The target was acylphosphatase from Gordonia sp.: MSATQQRLTAWVHGHVQGVGFRWWTRSRALELGLVGYAANQADGRVLVVAEGPRADLDQLVDWLRNGNTPGQVTLVVDDFSVARRDLQGFHER

The starting antibody Fv, numbered sequentially along each chain, was: VH: EVQLQQSGPELVKPGASVKMSCKASGYTFTDYVMHWVKQKPGQGLEWIGYIFTYFGNTKYNEKFKGKATLTSDKSSSTAYMELSSLTSEDSAVYYCARGFSMAYWGQGTLVTVSA VL: DIVMTQSPATLSVTPGDRVSLSCRASQSIRRSLHWYRQKSHESPRLLIKYATTLQSGIPSRFSGSGSGSDFTLSINSVEPEDVGVYYCQNDYKVPYTFGSGTKLEIK

Predicted structure:
Amino acid sequence: MSATQQRLTAWVHGHVQGVGFRWWTRSRALELGLVGYAANQADGRVLVVAEGPRADLDQLVDWLRNGNTPGQVTLVVDDFSVARRDLQGFHER
Amino acid sequence: EVQLQQSGPELVKPGASVKMSCKASGYTFTDYVMHWVKQKPGQGLEWIGYIFTYFGNTKYNEKFKGKATLTSDKSSSTAYMELSSLTSEDSAVYYCARGFSMAYWGQGTLVTVSA
Amino acid sequence: DIVMTQSPATLSVTPGDRVSLSCRASQSIRRSLHWYRQKSHESPRLLIKYATTLQSGIPSRFSGSGSGSDFTLSINSVEPEDVGVYYCQNDYKVPYTFGSGTKLEIK
């Protein structure tokens, strides 16, 4: 049963709005075959929600923390849960 | 199906410039980065840089800053690379490749710099 | 710059052999490594992405393993069509350097 999907919820802190960060996140997620979204938050954070195989979600989190992202990421707070399977595509919000 | 169609071979003189193209089809052009890669005859692959096709921002290998200029045109789904001040060291095949993992490659553009 | 070191430079094999190609990064690149094969007079073709994930359309005889700085591409039964040069590439930090390649040839 290798197709079990999980849900990543990641709160991304830093200088991450207005710098192309959501586009970058979406482009990486599309190449991993993930569904979800990246959404600007009123407090300056970006919320990333993604669903797919855990290994691909782990790769996305690693890039958010350690990759050459647009802007400057200072902290990522992530959580994993059971996939809801209510998402299609990957969008900027 | 995803296709990257590159412009034809170029025979140019030292000191000149050349601009080549990579026309994308079968996907949304602005959703993925476009890389450019150099391969001299009988040699390995050398990363030149990429362009964020949506924003037009670029990242270059330091070795190619001042040599290569990457641009794109959203309306025609085409990426471009211009090489300036050509020398014999620039004689190579140049590839475009889509996406961070470079899953799709163009057929290559042969540039020959001849005195 | 992250240096990608491939070995051996050339590998001569008989069809049916199991082979392994090595790629070593000069610092950890986690799983951000891709493998390509380039046949003579053709564009490179992605085989394995992110160290272990087989690209769609690539035969299952190909597999990738490793993480951090040591990576291996394996072919469990080499076929004549597998002749070519194999490159690894870092996708962790700019510049996205390639290894120097391993040429796979038939004896």
């Amino acid at each position: 049963m290798s197709a079990t999907q999980q849900r990543l919820t990641a709160w991304v802190h830093g200088h991450v709005q207005g710098v192309g960060f959501r586009w970058w996140t979406r482009s990486r997620a599309l190449e991993l075959g993930l569904v979800g979204y990246a959404a600007n938050q009123a407090d300056g954070r970006v919320l990333v929600v993604a669903e797919g195989p855990r290994a691909d979600l782990d790769q996305l989190v690693d890039w958010l923390r350690n990759g050459n992202t647009p802007g400057q990421v200072t902290l990522v707070v992530d959580d994993f849960s059971v996939a809801r399977r209510d998402l299609q595509g990957f969008h900027e919000r | 199906e995803v296709q990257l169609q590159q412009s034809g071979p170029e025979l140019v003189k030292p000191g000149a410039s050349v601009k080549m193209s990579c026309k994308a089809s079968g996907y949304t052009f602005t959703d993925y980065v476009m890389h450019w890669v150099k391969q001299k005859p009988g040699q390995g692959l050398e990363w030149i840089g990429y362009i964020f096709t949506y924003f037009g921002n670029t990242k270059y290998n330091e070795k190619f800053k001042g040599k290569a200029t990457l641009t794109s045109d959203k309306s025609s789904s085409t990426a471009y690379m211009e090489l300036s001040s050509l020398t014999s060291e620039d004689s190579a095949v140049y590839y475009c490749a889509r996406g961070f993992s470079m899953a799709y490659w163009g057929q290559g553009t042969l540039v020959t710099v001849s005195a | 710059d992250i240096v990608m070191t491939q070995s051996p430079a050339t590998l001569s094999v008989t069809p049916g052999d199991r082979v392994s190609l090595s790629c070593r990064a000069s610092q950890s690149i986690r799983r951000s490594l891709h493998w390509y094969r380039q046949k003579s007079h053709e564009s490179p073709r992605l085989l394995i992405k992110y160290a272990t994930t087989l690209q769609s359309g690539i035969p299952s005889r190909f597999s990738g393993s490793g993480s951090g700085s040591d990576f291996t591409l394996s072919i469990n039964s080499v076929e004549p069509e597998d002749v070519g040069v194999y490159y690894c590439q870092n996708d962790y930090k700019v510049p996205y350097t390639f290894g120097s390649g391993t040429k796979l040839e038939i004896k």

Nobody measured binding here; every structure and outcome came from computational prediction.

The first step was heavy-chain F55W in CDR-H2, where phenylalanine lay against target G20 and W23. Once it was in the sequence, predicted affinity was essentially unchanged, so the start remained the running best. Tryptophan met the same residues, apparently gaining nothing from its larger ring.

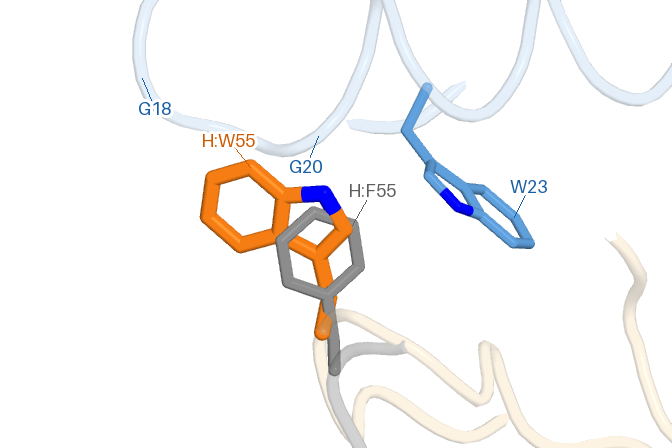
Heavy-chain F55W is shown with the old side chain gray, the new one orange, and target G18, G20 and W23 blue. In every panel, a dashed line is a polar contact in that particular model; the text goes by what most predictions agree on, which may be fewer bonds.

Step two combined heavy-chain Y54T, G99P and F100Y with light-chain R30G. Heavy-chain Y54 had touched target W23, G99 had grazed target E31, and F100 had rested on target R28 and E31, hydrogen-bonding to the latter through its backbone. Light-chain R30 had salt-bridged target D62. Following these mutations, the modelled complex was far less stable. No reliable pose emerged; proline may have distorted CDR-H3, but no single mutation could be blamed.

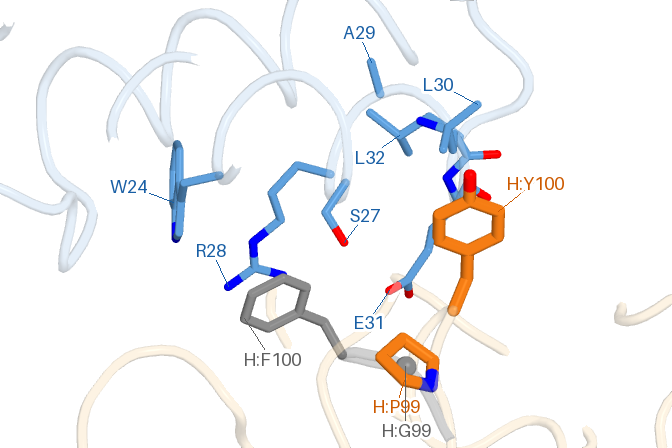
Heavy-chain F100Y and G99P are overlaid on the earlier pose near target W24, R28 and E31.

Step three paired heavy-chain Y54K, at the contact with target W23, and light-chain R30F, at the bridge to target D62. In this binder, the pair hardly altered predicted binding. Lysine kept W23 and formed a salt bridge with target E92, while phenylalanine lay against target Q59 and D62. The new charge pair may have offset the lost one.

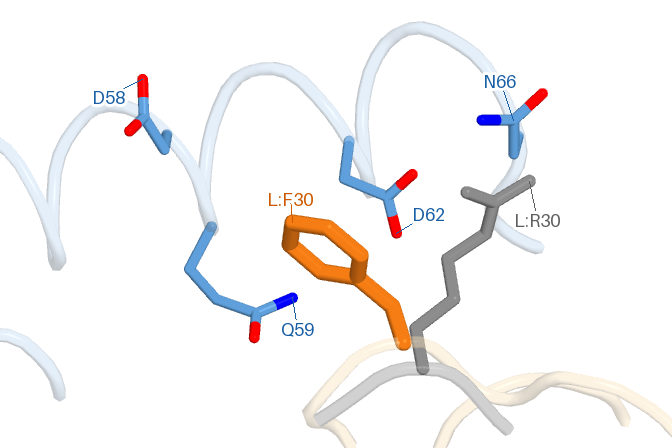
Light-chain R30F appears with target Q59, D62 and N66.

Next came heavy-chain T30V and F100Y. The threonine's backbone had hydrogen-bonded to target W23, and the phenylalanine had covered target R28 and E31. When it came to this pair, computed binding got worse. Those contacts survived, and tyrosine even added a hydrogen bond to target W24, so the contacts did not explain the decline.

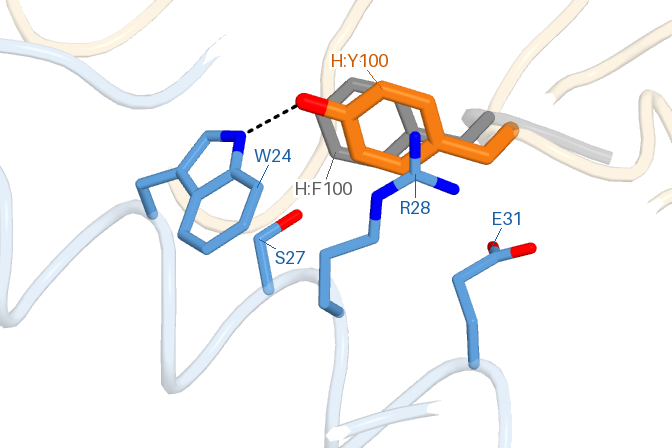
Heavy-chain F100Y is drawn beside target W24, R28 and E31.

Step five examined light-chain V94T in CDR-L3, where valine only brushed target N68. Predicted binding was largely unaffected. Threonine made equally faint contact, suggesting that a hydroxyl on a similarly sized side chain offered little.

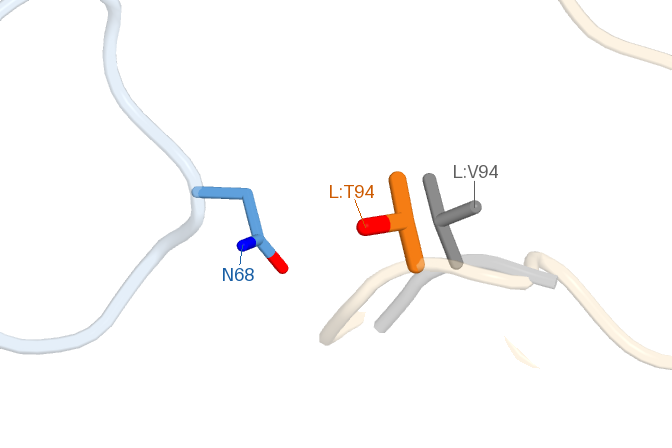
Light-chain V94T is shown with target N68.

Step six made heavy-chain G99H and F100G, changing the glycine near target E31 and the ring on target R28 and E31. With both in place, expected affinity was much lower. The model found no dependable binding arrangement. Removing the ring plausibly cost packing, and histidine may have crowded the loop.

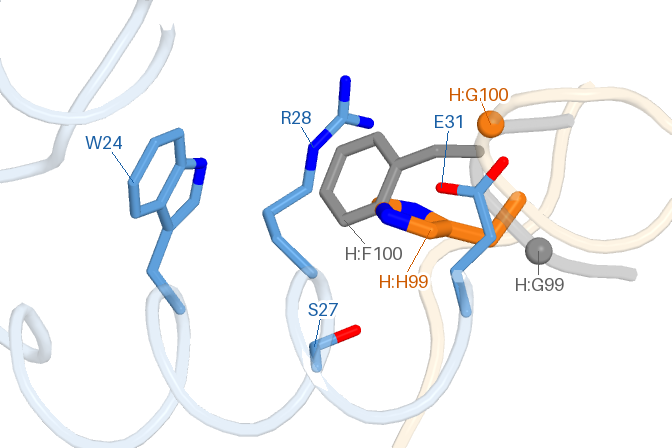
Heavy-chain F100G and G99H appear with target W24, R28 and E31.

Step seven introduced heavy-chain D31V and light-chain R31T. The aspartate had salt-bridged target R26, touched L30 and hydrogen-bonded through its backbone to S27; the arginine had bonded to the backbone of target A55. Afterwards, the predicted complex was about equally stable. Valine kept only the S27 bond, and threonine hydrogen-bonded to target Q59. Light-chain Y50 gained a hydrogen bond to target R28, while light-chain S32 lost its bond to target W63. The R26 bridge seemed dispensable, or else compensated for.

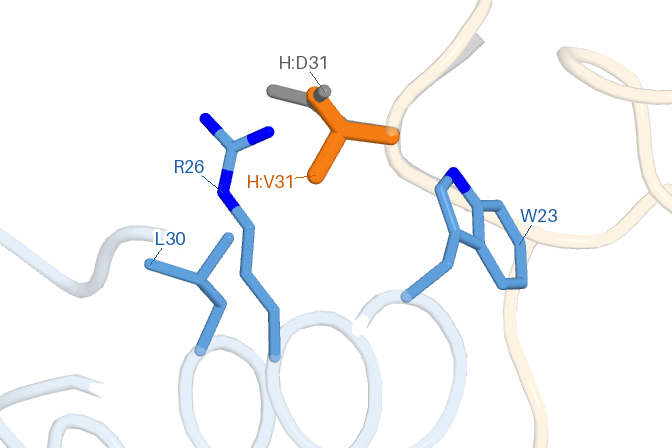
Heavy-chain D31V is drawn with target W23, R26 and L30.

Step eight joined heavy-chain F52W and F100L to light-chain R31H and Y50W. On the target, F52 had contacted W23; F100, R28 and E31; R31, A55; and Y50, L32 and W63. In this binder, the set sharply reduced predicted binding. Heavy-chain W52 moved to target W24 and P70, and L100 added target W24 to the old contacts. Light-chain H31 merely skimmed target D62, W50 left target W63 for R28 and E31, and S32 also lost its W63 bond. Despite fresh packing elsewhere, disturbing the contacts with target W23 and W63 may have been costly.

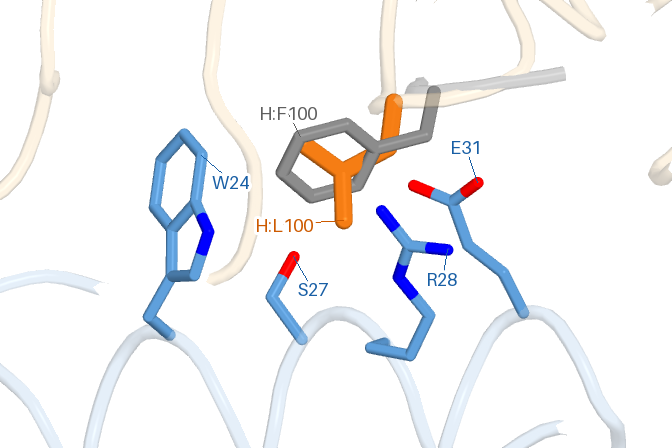
Heavy-chain F100L appears beside target W24, R28 and E31.

Step nine was light-chain S32A in CDR-L1, removing a hydroxyl that hydrogen-bonded to target W63. For this mutation, modelled binding stayed about where it was. Alanine packed against W63 instead, the light-chain D91 backbone bonded to that tryptophan, and light-chain R31 settled against target A55. It looked like an even trade.

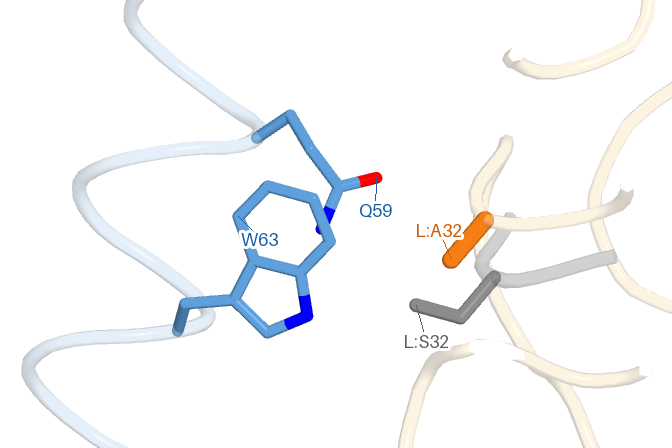
Light-chain S32A is shown with target Q59 and W63.

Step ten, still on the starting sequence, tested heavy-chain F100I and light-chain R30G, replacing the ring on target R28 and E31 and the charge partner of target D62. Predicted binding was greatly diminished. There was no trustworthy pose to inspect, though branched isoleucine may have been a poor substitute for a flat ring, and glycine offered D62 no side chain.

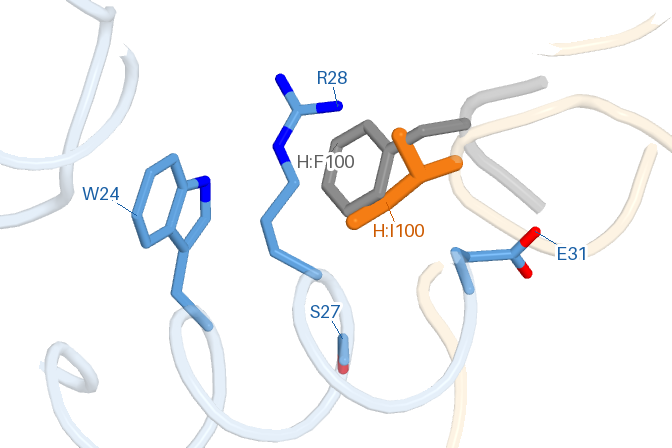
Heavy-chain F100I is drawn with target W24, R28 and E31.

Step eleven made light-chain V94F, at the valine that scarcely reached target N68. Once it was in, predicted affinity was higher, and this became the running best. Phenylalanine packed against N68, and the light-chain Y92 backbone gained a hydrogen bond to the same residue. Since threonine had changed little, the ring's reach and surface probably mattered.

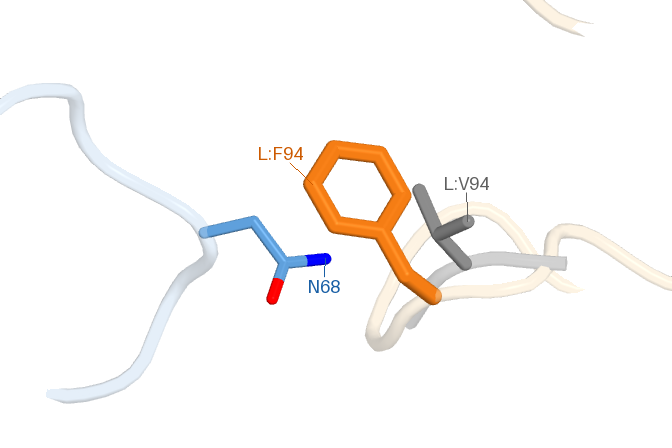
Light-chain V94F appears with target N68.

Step twelve added heavy-chain S101N and light-chain Y92G. The serine had hydrogen-bonded to target E31 through both backbone and side chain; the tyrosine had touched target N66 and bonded to N68. Following these mutations, the computed complex was more stable, and both were carried forward. Yet asparagine kept only the backbone bond, glycine just grazed N68, and light-chain K49 lost a hydrogen bond to the target E31 backbone. These losses left the gain unexplained.

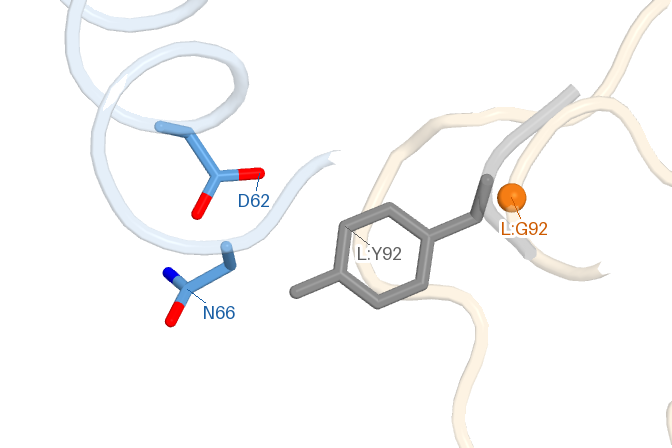
Light-chain Y92G is shown with target D62 and N66.

Step thirteen combined heavy-chain T28G, at a position without persistent target contact, and light-chain G92Y, reverting the glycine near target N68. In this background, the pair reduced predicted binding and was dropped. Heavy-chain G28 stayed out of steady contact, while tyrosine recovered the backbone bond to N68. Bulk at light-chain 92 may have been unfavorable, although a more flexible CDR-H1 could also have been responsible.

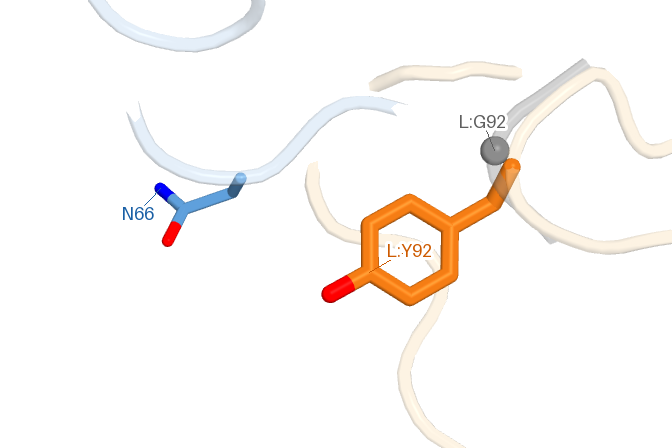
Light-chain G92Y is drawn with target N66.

Step fourteen brought heavy-chain Y54N and F55Y together with light-chain S32A and G92A. Both heavy-chain rings had lain on target W23, with F55 also meeting G20; the light-chain serine and glycine by now only brushed target W63 and N68, respectively. With this combination, predicted binding got better, giving a new running best. Heavy-chain N54 and Y55 retained W23, and Y55 hydrogen-bonded to target E92. Light-chain A32 and D91 packed against W63, the A92 backbone bonded to N68, and heavy-chain F52 added target W24 and P70. Tyrosine's hydroxyl suited the carboxylate, and A92 may have allowed the backbone bond without bulk. Credit could not be divided, though S32A alone had been neutral earlier.

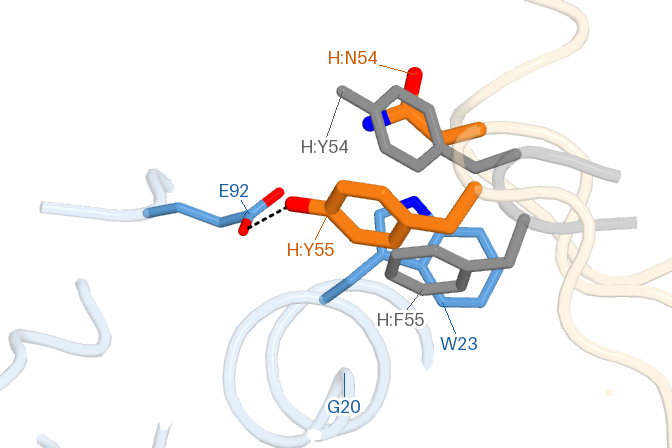
Heavy-chain F55Y and Y54N appear with target G20, W23 and E92.

Step fifteen examined light-chain D91W and K93Q. The aspartate had salt-bridged target R28 and leaned on W63, while the lysine hardly met target N68. Modelled binding was severely diminished, and neither was kept. Tryptophan found no lasting contact, and glutamine remained marginal. Light-chain A32 lost target W63, Y50 exchanged target L32 and W63 for D62, and T53 bonded to target Q59. Replacing a small charged anchor with a bulky ring probably displaced the light chain.

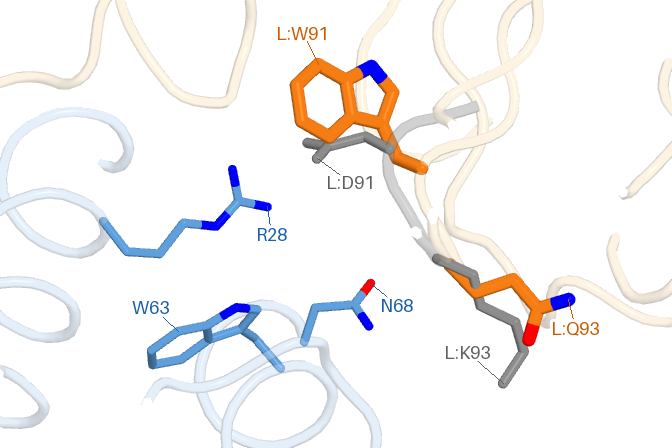
Light-chain D91W and K93Q are shown with target R28, W63 and N68.

The overall best came from step fourteen, carrying heavy-chain Y54N, F55Y and S101N and light-chain S32A, Y92A and V94F. Its interface was confidently modelled, and it was predicted to bind far better than the start: VH: EVQLQQSGPELVKPGASVKMSCKASGYTFTDYVMHWVKQKPGQGLEWIGYIFTNYGNTKYNEKFKGKATLTSDKSSSTAYMELSSLTSEDSAVYYCARGFNMAYWGQGTLVTVSA VL: DIVMTQSPATLSVTPGDRVSLSCRASQSIRRALHWYRQKSHESPRLLIKYATTLQSGIPSRFSGSGSGSDFTLSINSVEPEDVGVYYCQNDAKFPYTFGSGTKLEIK

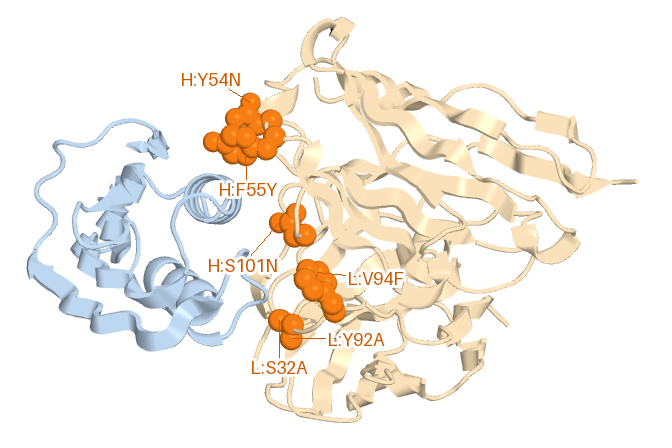
The final complex shows the target pale blue, the binder pale orange, and side chains differing from the start as orange spheres.

Overall, the predictions favored covering the target's helical tryptophans while pairing nearby charges. Heavy-chain V33, F52, N54 and Y55 surrounded target W23, with the tyrosine's hydroxyl reaching target E92. Light-chain A32 and Y50 supplied a small side chain and a ring against target W63. Heavy-chain F100 spanned target W24, S27, R28 and E31, and acidic light-chain D91 paired with that arginine. At target N68, the preferred combination was an aromatic at light-chain 94 and a small residue at 92. The salt bridges from heavy-chain D31 and light-chain R30 appeared more negotiable.

The predictions argued against replacing heavy-chain F100 or G99, putting bulk at light-chain 91, or cutting light-chain R30 to glycine. Every variant with such a change fared worse, although none of those changes was tested alone.